Substitutions in a minibinder against a bacterial DUF4325 domain-containing protein

The target is a DUF4325 domain-containing protein from bacteria.

Target sequence: MKIDISKFGTTLISRPSGKEAFLAFKSNLVNIVKSETIELDFEKISVLAPAWADEFITPLVRIYGKKVLFLNTENPSVQATLNILKKSKES

Starting minibinder sequence: NNLERERRLRRFLRRLRRRVRRRARRLVRARGGGRVPTADEVDEHIEILQRDVAPLIPPEFLEAAVHTILVTLIAVMEEEQREAEAAAQ

The two are predicted to dock like this:
Amino acid sequence: MKIDISKFGTTLISRPSGKEAFLAFKSNLVNIVKSETIELDFEKISVLAPAWADEFITPLVRIYGKKVLFLNTENPSVQATLNILKKSKES
Amino acid sequence: NNLERERRLRRFLRRLRRRVRRRARRLVRARGGGRVPTADEVDEHIEILQRDVAPLIPPEFLEAAVHTILVTLIAVMEEEQREAEAAAQ
Repeated sequence: MKIDISKFGTTLISRPSGKEAFLAFKSNLVNIVKSETIELDFEKISVLAPAWADEFITPLVRIYGKKVLFLNTENPSVQATLNILKKSKES
Repeated sequence: NNLERERRLRRFLRRLRRRVRRRARRLVRARGGGRVPTADEVDEHIEILQRDVAPLIPPEFLEAAVHTILVTLIAVMEEEQREAEAAAQ
């Protein structure tokens, strides 16, 4: 399953908006089998901040683990945000 | 017109990055710059930095300014982590 993250906006900064996006997306997870890969597509994102990502990506990775894949992450804020989340989990 | 706007944007972002970097170093060092920051700590720093520079941001450059604040803050955090790691060895 491929998810265009820009469906939630292109400037993804605040924790409340990340929580709202995850809750809206969560209703779609009822129909997704746990063995299915989830591809997160960041191609159209202008800004991604760790607070937003922590409300959306962190719980998704908690549920699906390594089946969550990250696509088109060339944007510096996306790279930096994903790095912060990764380092937090490894500590 | 587009070329002139681009020159204004680059000049603004260069000044903004310099100011944000200076303030970000103080914030990061005050909270222990050597450890891995949490998403909450980064969010708090972004809010402080945005408030500090908000009056200086032309509305037409708001998105670029927010991007610059975030990337600059994270770069400062990574630099402080590397400095702390080097000092611990």

Every structure and outcome described here comes from computational prediction, and none has been measured.

Trial 1 is E63L, in binder helix 3, where the glutamate hydrogen bonds to target T11 and S46 and also rests against S46. The variant ranks worse than the starting design, which remains the running best. The prediction no longer places the binder with confidence, so there are no new contacts to read. A leucine side chain cannot accept hydrogen bonds, and it is probably a poor match for this polar patch of target loops.

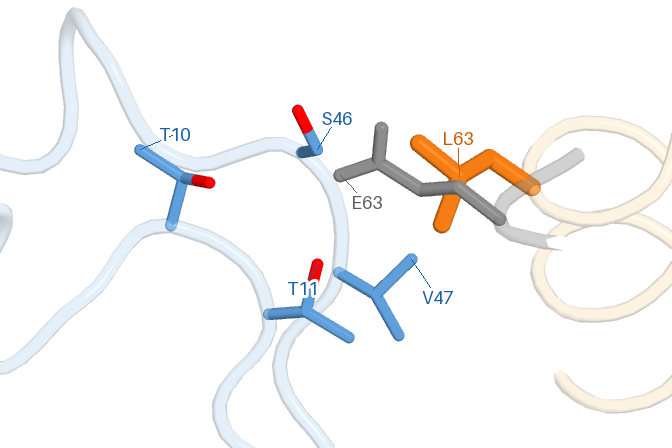
E63L beside target T10, T11, S46 and V47, with the old side chain in gray, the new one in orange and target residues in blue. In every panel, a dashed line is a polar contact in that particular model; a bond that most other predictions lack is treated as absent in the text.

Trial 2 makes A39G at the start of binder helix 2, where the alanine sits against target P50 and D54. It comes out behind in the prediction, again without a reliable bound arrangement. Glycine removes the methyl group that made those contacts and loosens the backbone, and either effect could account for the loss.

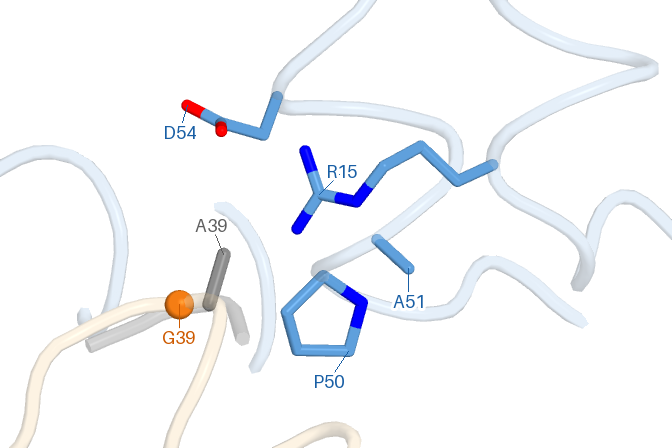
A39G with target R15, P50, A51 and D54.

Trial 3 is E78N in binder helix 3, replacing a glutamate that only grazes target N83. It ranks about level with the running best and is not kept. The shorter, neutral asparagine finds no lasting partner on the target, and with so faint an original contact there was presumably little to lose.

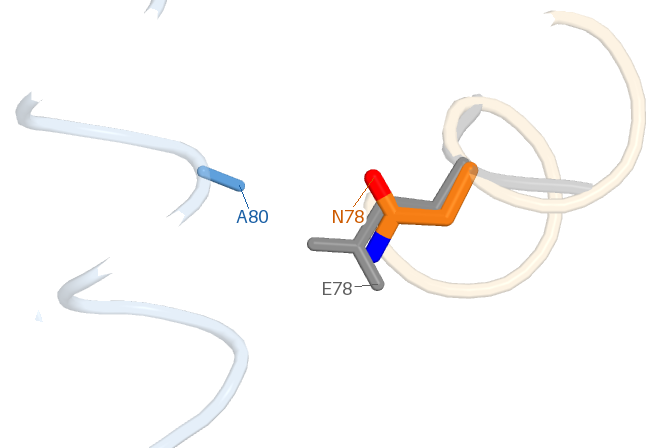
E78N near target A80, with the old binder laid onto the new pose.

Trial 4 combines L9K/A39P. Binder L9, in helix 1, has no consistent contact with the target, while A39 lies against target P50 and D54. The pair comes out ahead in the prediction and becomes the running best. K9 also stays off the target, and P39 keeps the alanine's partners. Proline is well tolerated in the first turn of a helix, where it may stiffen the backbone while offering a compact nonpolar ring. Lysine could also help helix 1 indirectly, so the credit belongs to the pair.

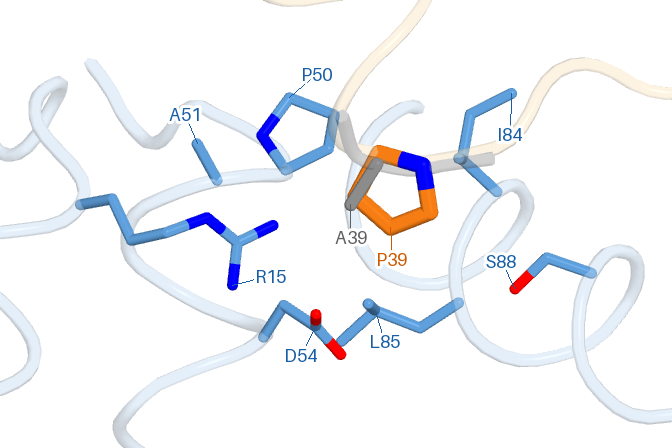
A39P among target R15, P50, A51, D54, I84, L85 and S88.

Trial 5 makes V66L in binder helix 3, where the valine touches target I13. This is a far better predicted binder, and L66 is carried forward with K9 and P39. The leucine still meets I13. Elsewhere, binder P39 now reaches target I84 and binder E78 hydrogen bonds to target N83, while binder H67 leaves target V47. Leucine reaches farther than valine and suits a helix better, so it plausibly fills the space against I13 more fully and helps the whole interface settle.

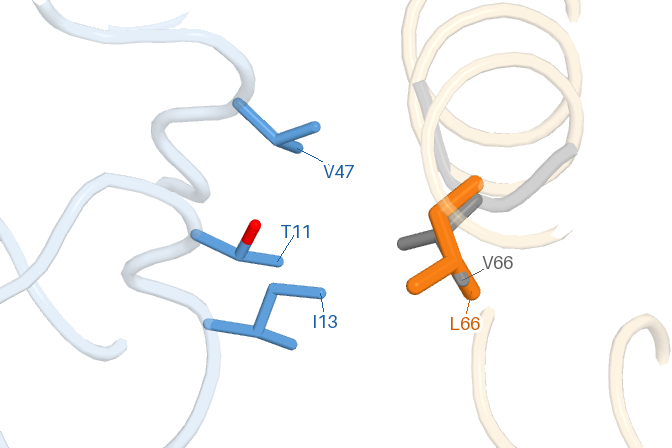
V66L with target T11, I13 and V47.

Trial 6 is P39G/L66F. In the running best, the proline contacts target P50, D54 and I84, and the leucine contacts target I13. The variant scores far below the running best, and its placement on the target is uncertain. Glycine at 39 was already unfavorable in trial 2, and phenylalanine may be too bulky at 66, but this trial cannot separate the two.

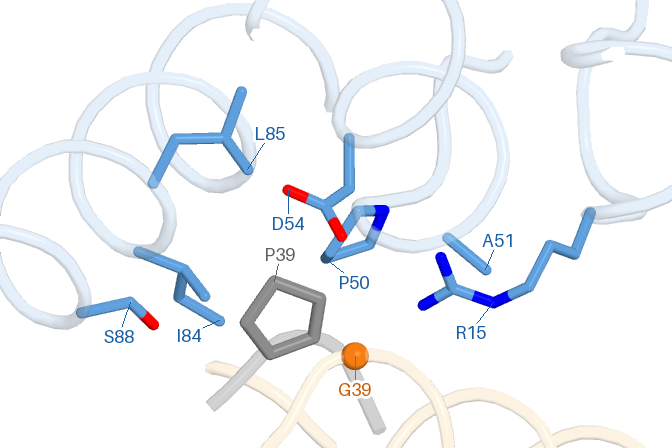
P39G among target R15, P50, A51, D54, I84, L85 and S88.

Trial 7 pairs V20A/E78Q. Binder V20, in helix 1, makes no regular target contact, and E78 now hydrogen bonds to target N83. The design ranks far worse. Neither new residue holds on to the target. Binder E63 loses its hydrogen bond to target S46 and binder V71 leaves target S77, while binder E63, L70 and M77 pick up target V47, P50 and I84, respectively. Losing the N83 bond, which the parent in trial 3 lacked, may matter. Alternatively, the smaller residue at 20 may weaken the binder's own packing.

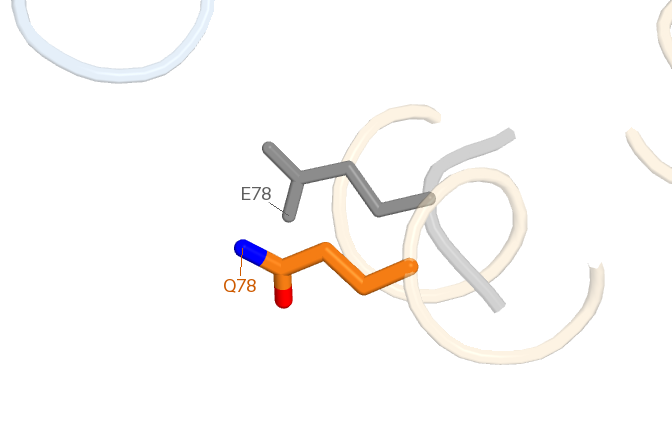
E78Q with the old binder laid onto the new pose and no target residue close enough to draw.

Trial 8 is D40E in binder helix 2, where the aspartate forms a salt bridge with target R15. It comes out far behind in the prediction. The glutamate loses the salt bridge and lies near target D54, another negative charge, and the bond from binder E78 to target N83 also disappears. One extra methylene appears to carry the carboxylate from an attractive position to a repulsive one, so conserving charge is not enough.

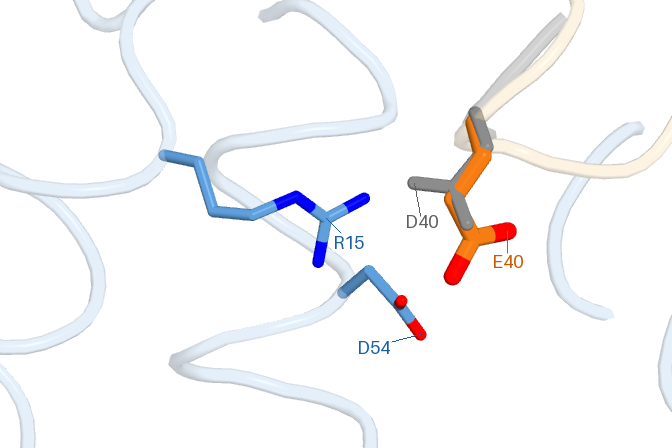
D40E with target R15 and D54.

Trial 9 makes D40W, replacing the same salt bridge partner of target R15. The result is a far poorer predicted binder than the running best. The tryptophan lies against R15, binder L70 gains target P50, and binder P39 loses target I84. Aromatic rings can pair well with arginine, but here that contact seems unable to replace a well-placed negative charge.

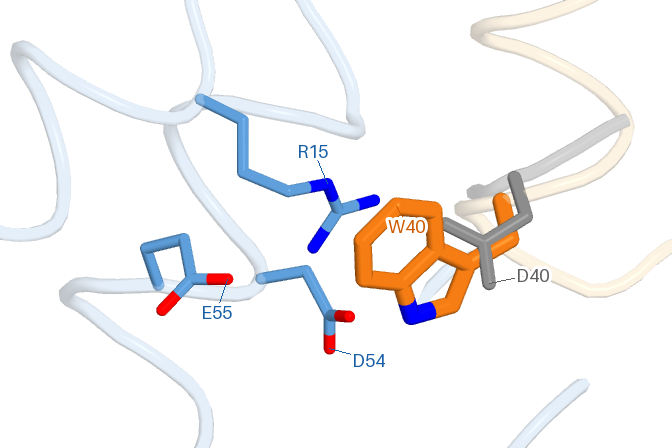
D40W with target R15, D54 and E55.

Trial 10 is L70M in binder helix 3, where the leucine rests on target A49. It scores far below the running best. Methionine touches target A49, P50 and S77, but binder H67 trades target P76 for V47, and the hydrogen bonds from binder E63 to target S46 and from binder E78 to target N83 are lost. The longer, flexible chain may shift helix 3 enough to spoil those bonds. A residue can touch more of the target while the design as a whole suffers.

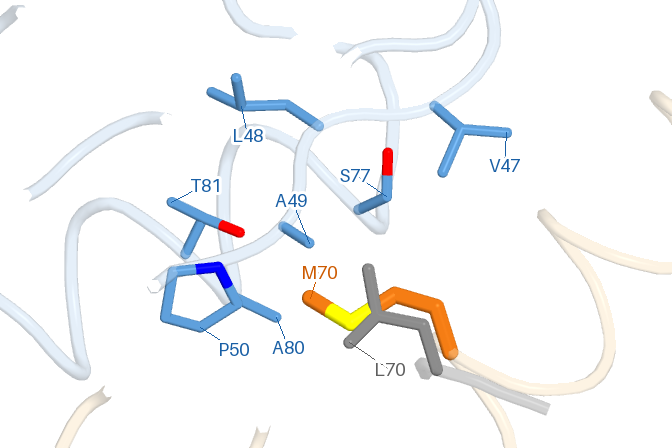
L70M among target V47, L48, A49, P50, S77, A80 and T81.

Trial 11 makes H67L in binder helix 3. The histidine hydrogen bonds to target N75 and leans on target P76. This variant ranks far worse. Leucine contacts target S77 instead, and binder E78 again loses its bond to target N83. Histidine offers both a flat ring and polar nitrogens, and a purely aliphatic side chain probably cannot do both jobs.

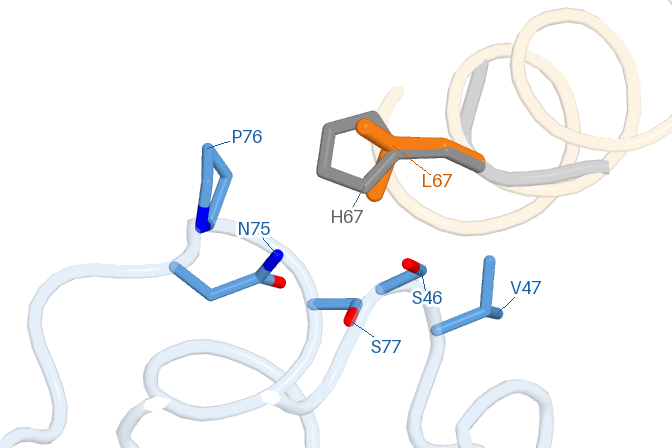
H67L with target S46, V47, N75, P76 and S77.

Trial 12 is P39H, at the binder proline that sits against target P50, D54 and I84. It falls far behind in the prediction, with no dependable docking. Histidine is likely too large for this spot, and it gives up proline's backbone restraint. Together with the glycine result, this suggests that position 39 needs a side chain, but a compact one.

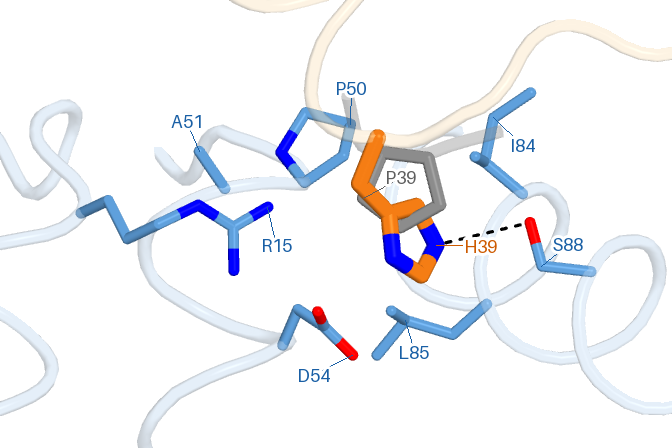
P39H among target R15, P50, A51, D54, I84, L85 and S88.

Trial 13 makes V42W in binder helix 2, where the valine touches target P50. The design scores far below the running best. The prediction cannot settle on a complex, so no contacts are available to explain the result. A reasonable guess is that the indole ring has no room where the helix passes close to P50.

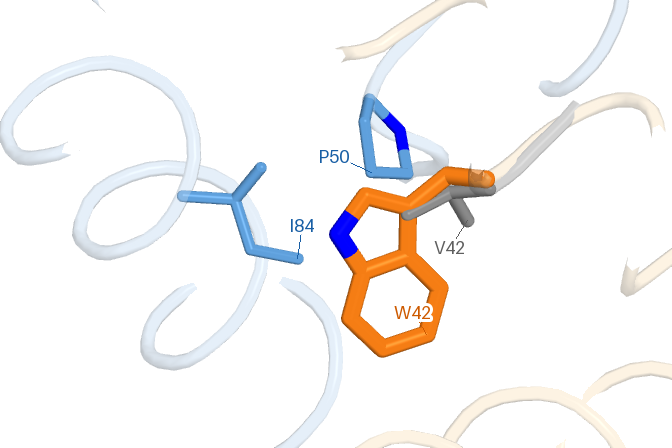
V42W with target P50 and I84.

Trial 14 is I46F, one turn farther along binder helix 2, where the isoleucine has no persistent target contact. It ranks better and becomes the running best, adding F46 to K9, P39 and L66. The phenylalanine reaches target I13, which binder L66 also touches, and binder L70 gains target P50. The ring probably fills a gap that isoleucine could not span, covering more of a hydrophobic target side chain.

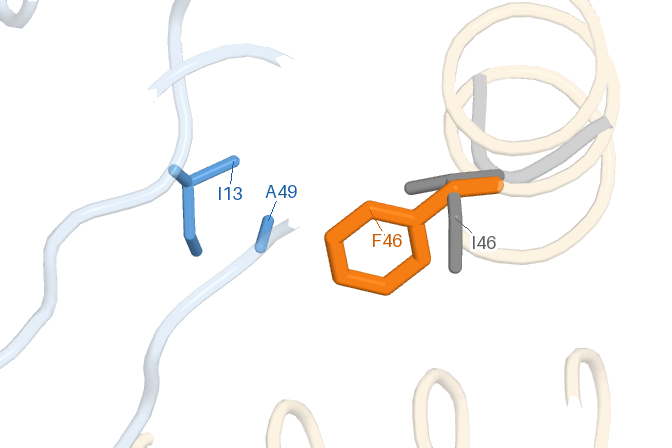
I46F with target I13 and A49.

Trial 15 combines V36N/H67I. Binder V36, in the loop before helix 2, lies against target K87 and S91, while H67 bonds to target N75 and touches P76. The pair is a poorer predicted binder than the running best. N36 only brushes K87 and S91, and I67 only skims target S46, V47 and N75. Binder L66 gains target V47, but binder E63 loses its bond to target T11, and binder V71 and I74 leave target S77 and P50, respectively. Both substitutions weaken their local contacts. Trial 11 makes the histidine's removal a plausible cause, though neither change is isolated here.

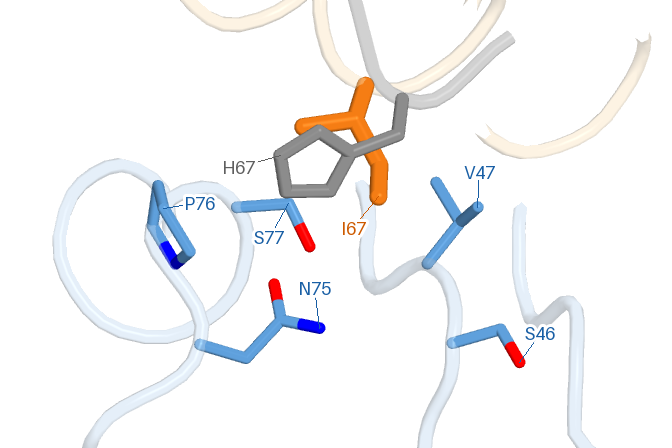
H67I with target S46, V47, N75, P76 and S77.

Trial 16 is T38Q in the same binder loop, where the threonine makes glancing contact with target I84 and S88. It comes out roughly even in the prediction and is not carried forward. Glutamine rests against S88 and hydrogen bonds to target S91, and binder H67 gains target S77. A bond to the last residue of the target chain may be too exposed and mobile to repay the cost of ordering a long side chain.

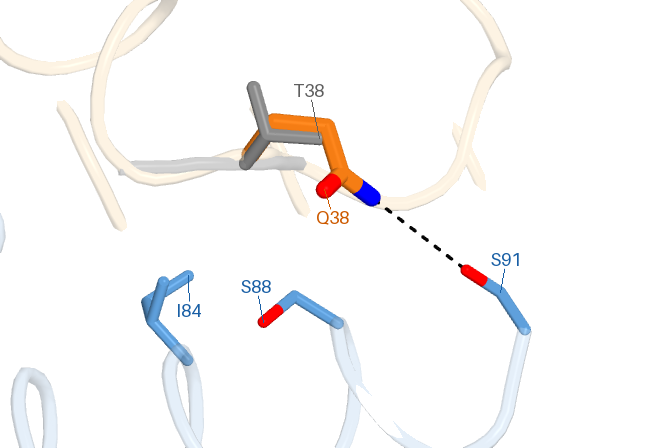
T38Q with target I84, S88 and S91.

Trial 17 makes A64P in binder helix 3, at an alanine with no stable target contact. It scores about the same as the running best, which stays unchanged. The proline does not engage the target either. Proline often disrupts helices, but this position is probably near enough to the start of helix 3 to tolerate it.

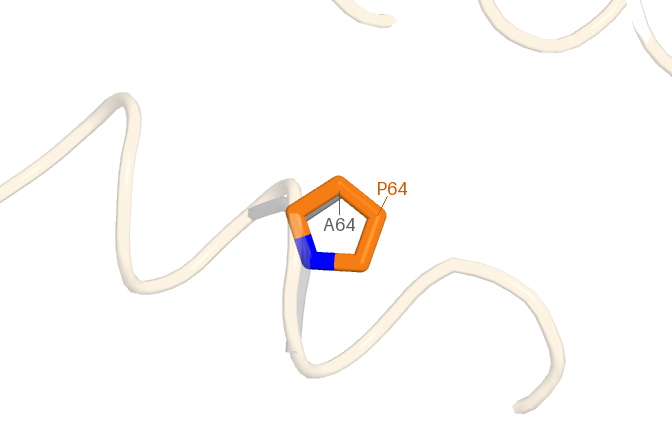
A64P, with no target residue close enough to draw.

The best design overall is the one from trial 14, carrying L9K/A39P/I46F/V66L. It ranks far better than the starting design, and its interface is predicted with confidence.

Final sequence: NNLERERRKRRFLRRLRRRVRRRARRLVRARGGGRVPTPDEVDEHFEILQRDVAPLIPPEFLEAALHTILVTLIAVMEEEQREAEAAAQ

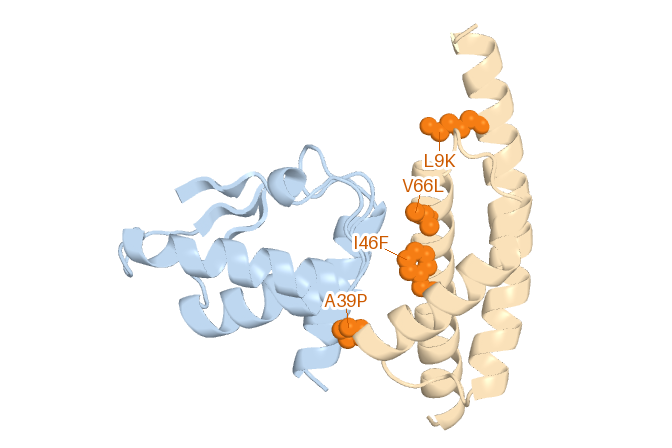
The whole final complex, with the target in pale blue, the binder in pale orange and the side chains that differ from the start as orange spheres.

The predictions favor a closely fitted hydrophobic surface on binder helices 2 and 3. Target I13 is best covered by leucine at 66 and phenylalanine at 46, the two substitutions that improve the ranking on their own. Around target A49 and P50, they favor a compact residue at binder position 39 (proline in the best design, which came in together with K9), valine at 42 and leucine at 70. Binder V71 and I74 extend this surface along the target helix from P76 to I84, and binder P37 and D43 touch target I84 and A51, respectively, although none of these binder positions was varied. Binder V36 covers target K87 and S91 at the edge.

The predictions also favor keeping the polar partners at their present length and chemistry: binder D40 for target R15, binder E63 for target T10, T11 and S46, and binder H67 for target N75 and P76. The bond from binder E78 to target N83 may help too, though the evidence is less direct. They disfavor glycine or histidine at 39, tryptophan at 42, methionine at 70, a longer acid or a bulky aromatic at 40, and aliphatic replacements at 63 or 67. Added bulk is expected to help where there seems to be room, beside target I13, and to hurt where the binder already sits close, around target P50.